# Designing a minibinder against MraZ

An exposed tyrosine marked one end of the binding site on MraZ, a transcriptional regulator from an unclassified member of the Elusimicrobiota. All structures and outcomes described here were computed, and no affinity was measured.

Target sequence: MSETPNFVGAYFYALDAKNRLAIPSKIRFAIKNPREMVLSCGLEGCLNLYQSDSWKKIGDKLDSMALKDKSAHRAFKRMLFASASEVEFDDEGRILVPQALAAYADLKREAAIIGVGEKIEVWAKHRWAQYEKKQRGAFAKYASHLEI

Starting binder, 67 residues: SKEEAELEAQKEMVKQGKNFEEFFRIMFKQKGGENSEDFKEMMEDFKEFQAAIRKLEAEIEEEEKKQ

Backbone model:
Amino acid sequence: MSETPNFVGAYFYALDAKNRLAIPSKIRFAIKNPREMVLSCGLEGCLNLYQSDSWKKIGDKLDSMALKDKSAHRAFKRMLFASASEVEFDDEGRILVPQALAAYADLKREAAIIGVGEKIEVWAKHRWAQYEKKQRGAFAKYASHLEI
Amino acid sequence: SKEEAELEAQKEMVKQGKNFEEFFRIMFKQKGGENSEDFKEMMEDFKEFQAAIRKLEAEIEEEEKKQ
């Protein structure tokens, strides 16, 4: 029986000197296959952390979407997969963030780890603070339309 | 509508493609000076990818003018 993960919450941890980042135990507990995680570039300069099953779904979705220009589709898929990195949790529940991905996300020390349903987002804390601040007005507007 | 959903998906692909451009720019800078055949092939693939993203951007712009 396959279950889709439902990651939630916001947590604030620090990378160590070797670019290792602890993932909260509550989030790790929801992961089905912790030995097969994928870390990739996210929107707004964050990182996305997926289970391999969820990552496969993204690849499958991409295969089904880009039908007009096969050369552009092939190039996009190649770059998507080339930028991703397989990561594993160590015995202390940490992942090693590859240097290029850490630089892309400006992950130096402080990180925000955000559960967003089927994926985990990893942000530099200052980027998360900026994003959250900009979105407060938009959230209030959407919440009133959704009656929450 | 279906057309609006497709346009938004294309815009998302362009956004993600620009993230990949930034990532690879960083990676190539860190690997600067490498002359292996594999590295040269990756740089050529990256240039093809950049051209594809620019073409997709242009197509999005044309579609928006029709609306």

The binder's first helix lay across the target's Tyr104, Cys41 and Phe76, while its second reached Ala72, Arg78 and Met79. Each design was made from, and compared with, the best one so far, called the baseline.

## M13L+F23Q

The M13L+F23Q variant's predicted affinity sank below the baseline, and no reliable pose emerged. In the first helix, Met13 had touched the target's Phe76, and Phe23 had filled a patch formed by the target's Cys41, Ser83, Ala100, Leu101 and Tyr104. Polar glutamine probably suited that largely nonpolar patch poorly, though M13L may have contributed.

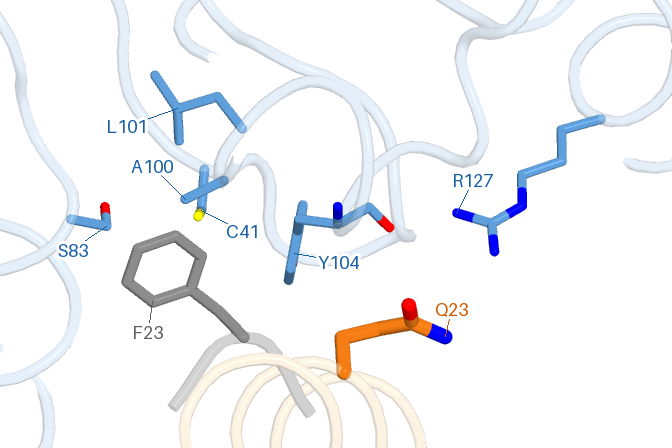
F23Q beside target Cys41, Ser83, Ala100, Leu101, Tyr104 and Arg127, with the old side chain gray, the new one orange and the target's residues blue. These views use one predicted model apiece and draw its polar contacts as dashes; some don't hold up in repeat predictions, and the text doesn't count them.

## F23L+F24L

The predicted consequence of F23L+F24L was weakened binding, again without a dependable pose. Next to Phe23, the binder's Phe24 had covered the target's Met79, Ala82 and Ser83. Leucines kept the hydrophobic character, so the loss suggested that ring size or shape mattered at one or both positions.

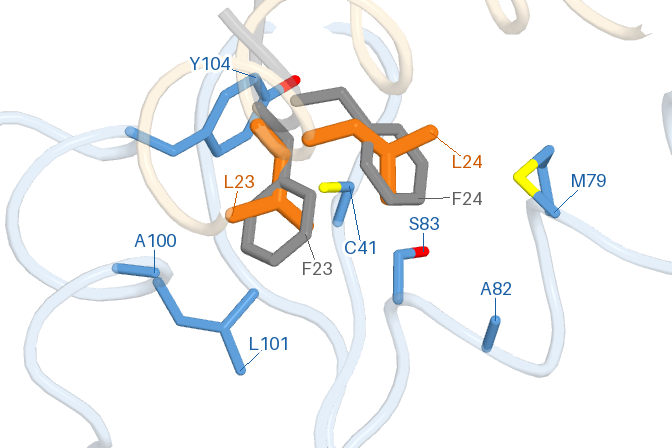
F23L+F24L with target Cys41, Met79, Ala82, Ser83, Ala100, Leu101 and Tyr104.

## A9V+G17V

The A9V+G17V change was predicted to hurt binding and left the placement uncertain. The binder's Ala9 and Gly17 had only grazed the target's Met65 and Phe76, respectively. Such faint contacts explained little, although branched valines could have crowded or strained the first helix.

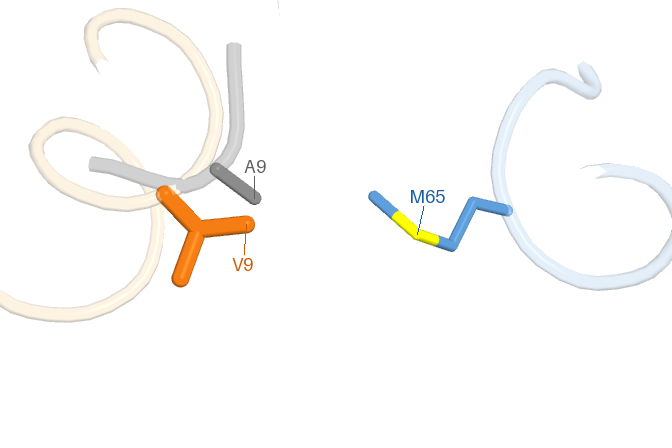
A9V near target Met65, with the variant laid onto the earlier design's pose.

## N19T+Q30M

Predicted affinity for N19T+Q30M went up, making it the new baseline. The binder's Asn19 had hydrogen-bonded to the target's Gly42 backbone and Tyr104. Threonine gave up those bonds but packed against both Leu43 and Tyr104. Further along the helix, Met30 settled onto the target's Gln99 and Ala100, which glutamine had only skimmed, and the binder's Met27 also reached Ala100. Added nonpolar contact at either position could have accounted for the gain.

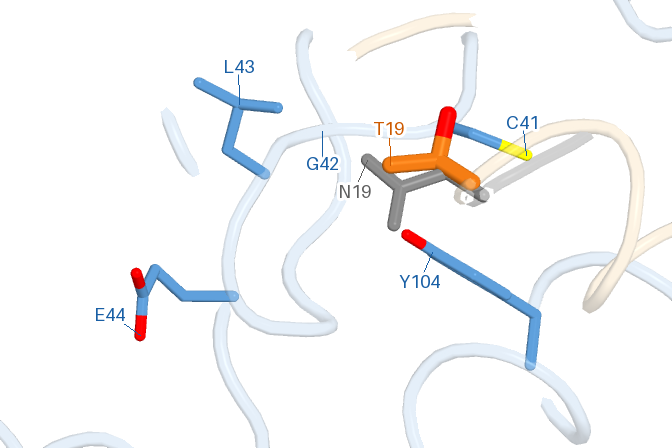
N19T with target Cys41, Gly42, Leu43, Glu44 and Tyr104.

## F23V+F49A

F23V+F49A was dropped: it was predicted to bind far worse and had no trustworthy pose. It removed the binder's ring beside target Tyr104, along with the second-helix ring that rested on target Ala75, Phe76 and Met79. The much smaller replacements probably left both surfaces poorly covered.

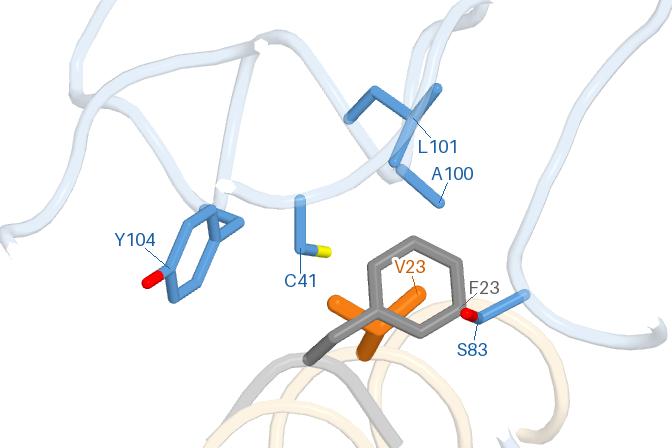
F23V with target Cys41, Ser83, Ala100, Leu101 and Tyr104.

## F20L

The F20L variant's predicted affinity rose above the baseline, and the substitution was carried forward. The binder's Phe20 had touched the target's Phe76, Met79, Leu80 and Ser83, whereas leucine touched only Phe76 and Leu80. The binder also lost Thr19's contact with target Leu43 and Glu48's salt bridge to target Arg74. These losses did not explain the improvement, but a smaller hydrophobic side chain may have fitted more comfortably.

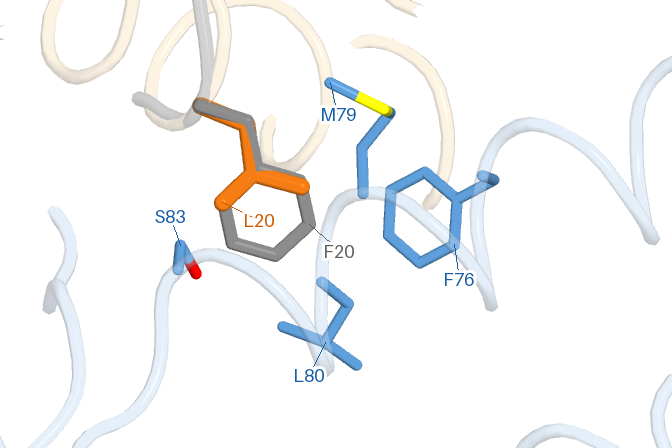
F20L with target Phe76, Met79, Leu80 and Ser83.

## T19E

The modelled consequence of T19E was strengthened binding, so it joined the baseline. The binder's Thr19 had by then been lying against the target's Cys41 and Tyr104. The longer glutamate packed against Leu43 and Tyr104 and hydrogen-bonded to Tyr104 and the Gly45 backbone, apparently bridging the target's loop and helix. The binder's Gln16 and Leu20 also gained contacts with target Cys41.

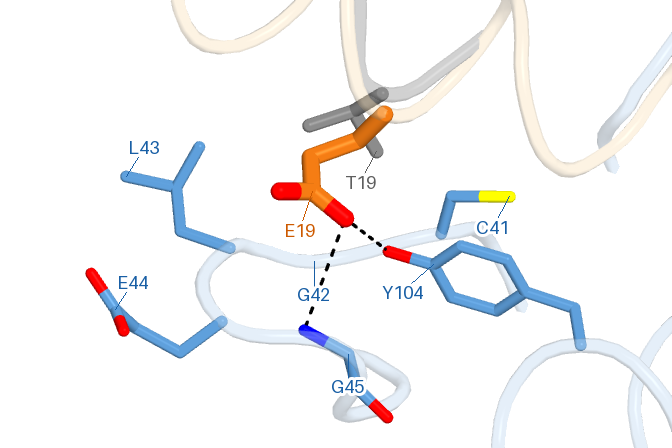
T19E with target Cys41, Gly42, Leu43, Glu44, Gly45 and Tyr104.

## M13P+F49L

The M13P+F49L change was predicted to hurt binding badly, and no credible pose was found. The binder's Met13 had nestled among the target's Leu62, Met65, Leu67 and Phe76, with Phe49 on Ala75, Phe76 and Met79. Proline lacks the backbone amide hydrogen that a helix needs, making it the likelier cause, though this design could not separate the two.

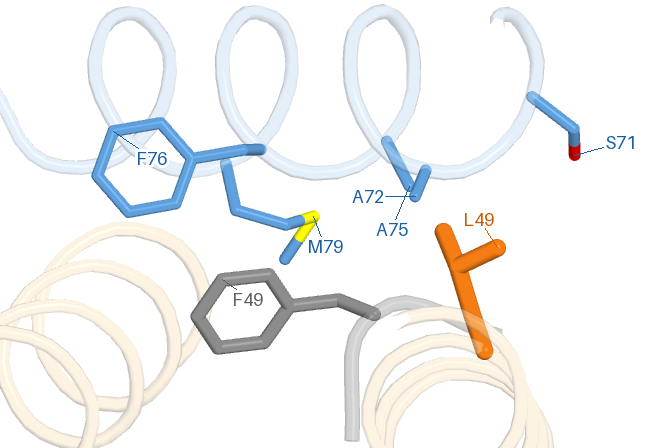
F49L near target Ser71, Ala72, Ala75, Phe76 and Met79, with the variant laid onto the earlier design's pose.

## L20K+L56F

Predicted affinity for L20K+L56F went down sharply. The binder's Lys20 hydrogen-bonded to the target's Cys41 backbone but lost leucine's contact with Phe76. In the second helix, Phe56 reached the target's Leu67, Ala72, His73 and Phe76, where leucine had merely brushed Leu67. Meanwhile, the binder's Gln16 lost its hold on target Cys41 and Phe76. A charge in nonpolar surroundings, an intrusive ring, or both may have outweighed the new contacts.

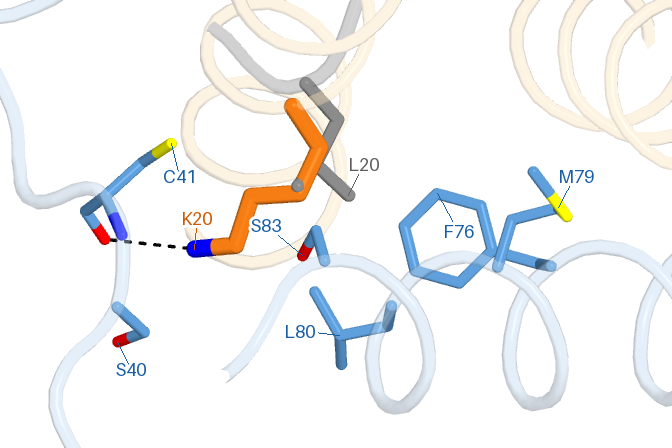
L20K with target Ser40, Cys41, Phe76, Met79, Leu80 and Ser83.

## E19N

E19N was discarded, as it was predicted to bind the target worse. The shorter asparagine hydrogen-bonded to the target's Gly42 backbone and still touched Leu43, but lost glutamate's links to Gly45 and Tyr104. The binder's Gln16 and Leu20 also let go of target Cys41. This suggested that position 19 did best when it engaged Leu43 and Tyr104 together.

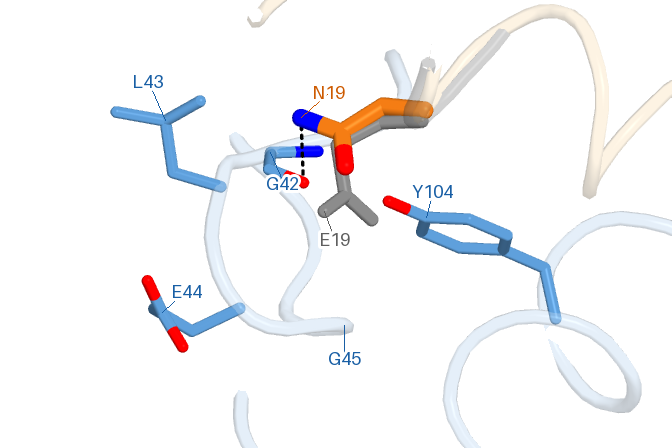
E19N with target Gly42, Leu43, Glu44, Gly45 and Tyr104.

## E12Y+D45N

The E12Y+D45N variant's computed affinity rose above the baseline, which it replaced. The binder's Glu12 had hardly reached target Leu43, but tyrosine lay against the target's Met65 and Phe76. The binder's Glu6 also picked up target Leu67 and Lys68. In the second helix, Asn45 stayed against target Arg78 without aspartate's salt bridge. The new aromatic packing was a plausible source of the gain, but neither substitution was tested alone.

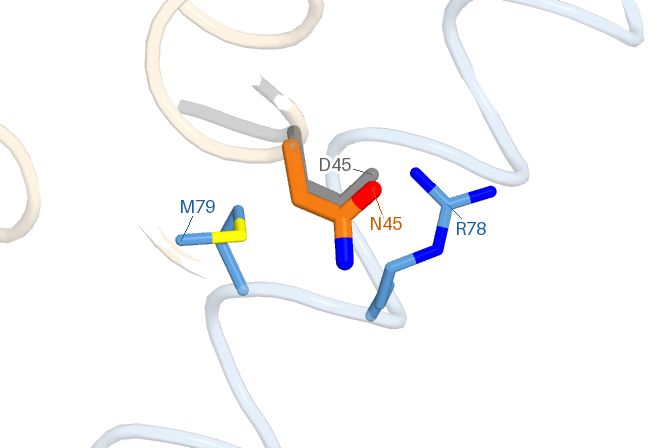
D45N with target Arg78 and Met79.

## Q16N+F49Y

The expected consequence of Q16N+F49Y was weakened binding. Shortening the binder's Gln16 preserved its contact with target Phe76 but cost its packing against Leu43 and its hydrogen bond to the Gly42 backbone. The salt bridge from binder Lys15 to target Glu44 also disappeared. Tyr49 kept phenylalanine's partners, so lost reach at position 16 was the more visible problem, though the added hydroxyl may also have been unfavorable.

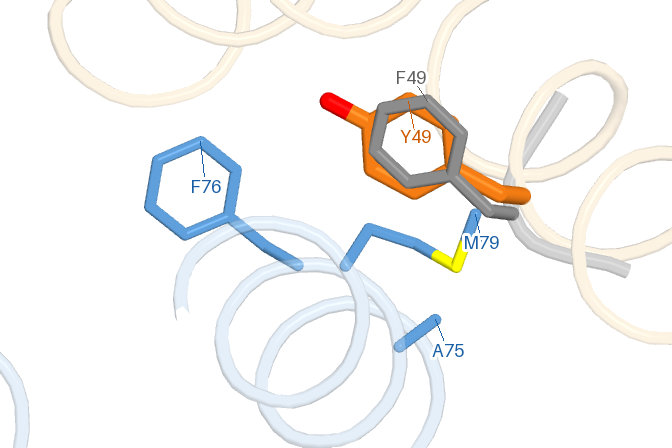
F49Y with target Ala75, Phe76 and Met79.

## A9L+F23I

The A9L+F23I change hurt predicted binding. The binder's Leu9 added target Leu67 to alanine's contact with Met65, but neighboring Tyr12 lost Met65. Ile23 retained the target's Ala100, Leu101 and Tyr104 while losing Cys41 and Ser83. Isoleucine seemed too small to span the patch, although crowding from Leu9 could not be excluded.

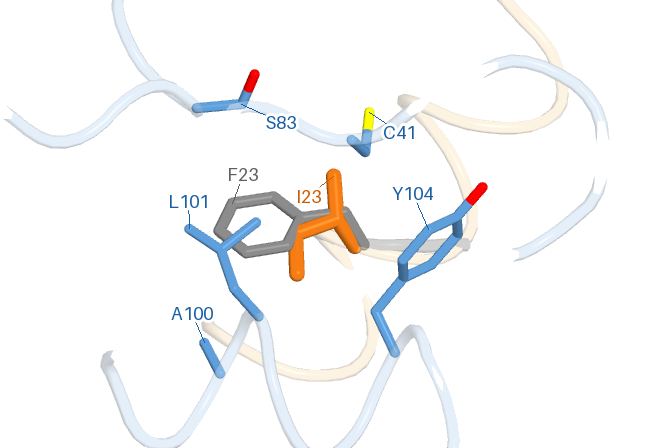
F23I with target Cys41, Ser83, Ala100, Leu101 and Tyr104.

## E19V+F46Y

Predicted affinity for E19V+F46Y stayed about the same, and the baseline was retained. The binder's Val19 lacked glutamate's hydrogen bonds but still packed against target Leu43 and Tyr104. In the second helix, Tyr46 touched target Met79 just as phenylalanine had. Unless the substitutions offset each other, packing at position 19 appeared to matter more than hydrogen bonding.

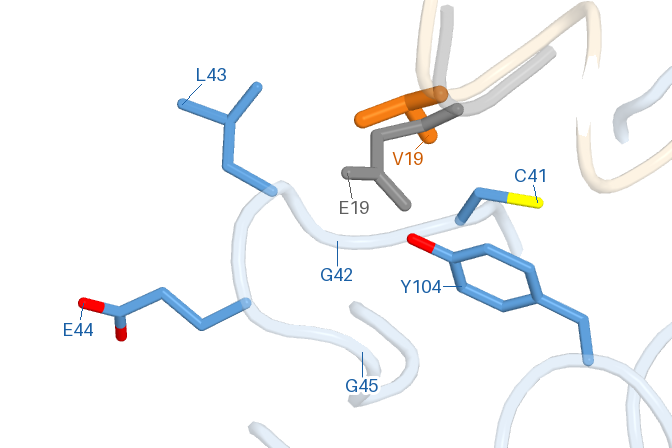
E19V with target Cys41, Gly42, Leu43, Glu44, Gly45 and Tyr104.

## F49L

F49L brought no real gain or loss in predicted binding and was not adopted. Leucine kept the target's Met79 but lost Ala75 and Phe76. New contacts may have compensated, including binder Leu20 with target Met79 and binder Asn45's hydrogen bond to target Arg78. Although the baseline had since changed, this pointed to proline as the main problem in M13P+F49L.

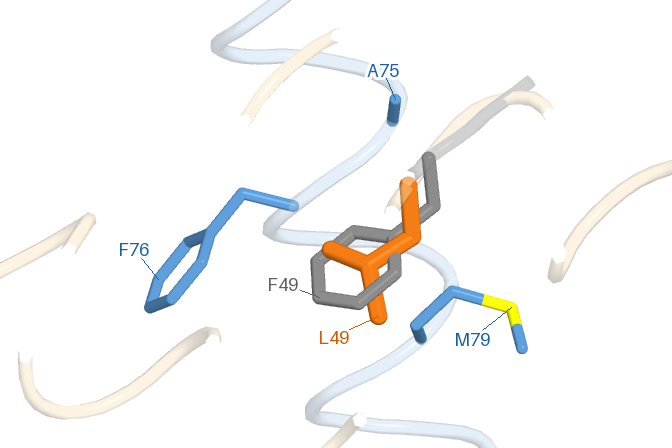
F49L with target Ala75, Phe76 and Met79.

## E59Q

The E59Q variant's predicted affinity stayed roughly level with the baseline, which was kept. The binder's Glu59 had sat near the like-charged Asp69 of the target, and neutral glutamine made only glancing contact there. Any repulsion at this edge of the site was probably weak.

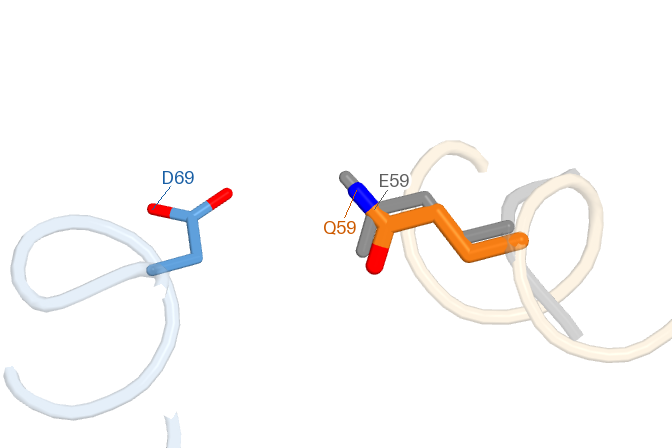
E59Q with target Asp69.

## What the predictions favored at this site

The best design came from the E12Y+D45N step and carried E12Y+N19E+F20L+Q30M+D45N relative to the start. It was predicted to bind far better than the starting design, with a confidently modelled interface.

Final binder: SKEEAELEAQKYMVKQGKELEEFFRIMFKMKGGENSEDFKEMMENFKEFQAAIRKLEAEIEEEEKKQ

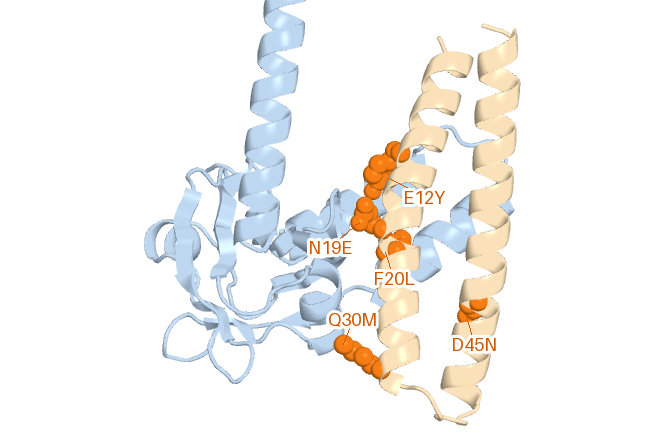
The final complex, with the target pale blue, the binder pale orange and side chains that differ from the start as orange spheres.

The predictions favored a largely hydrophobic first helix. Phe23 spanned the target surface from Cys41 to Tyr104, with Phe24 beside it. Every design that replaced Phe23 fared worse, though each carried a second substitution. Binder position 20 preferred leucine to phenylalanine against target Phe76 and Leu80. Position 19 favored a side chain touching both target Leu43 and Tyr104, with glutamate best supported and valine apparently tolerated.

The binder's Tyr12 and Met30 extended the packing in either direction, each arriving in a favorable pair, while Met13 and Gln16 held contacts around target Phe76. On the second helix, position 49 accepted phenylalanine or leucine against target Met79, and neither Asp45's salt bridge nor removal of Glu59's charge appeared necessary.

Judging from paired substitutions, the features to avoid were proline or added valines around binder positions 9 to 17, a shorter side chain at 16, charged or polar residues at 20 and 23, and possibly alanine at 49 or a bulky ring at 56.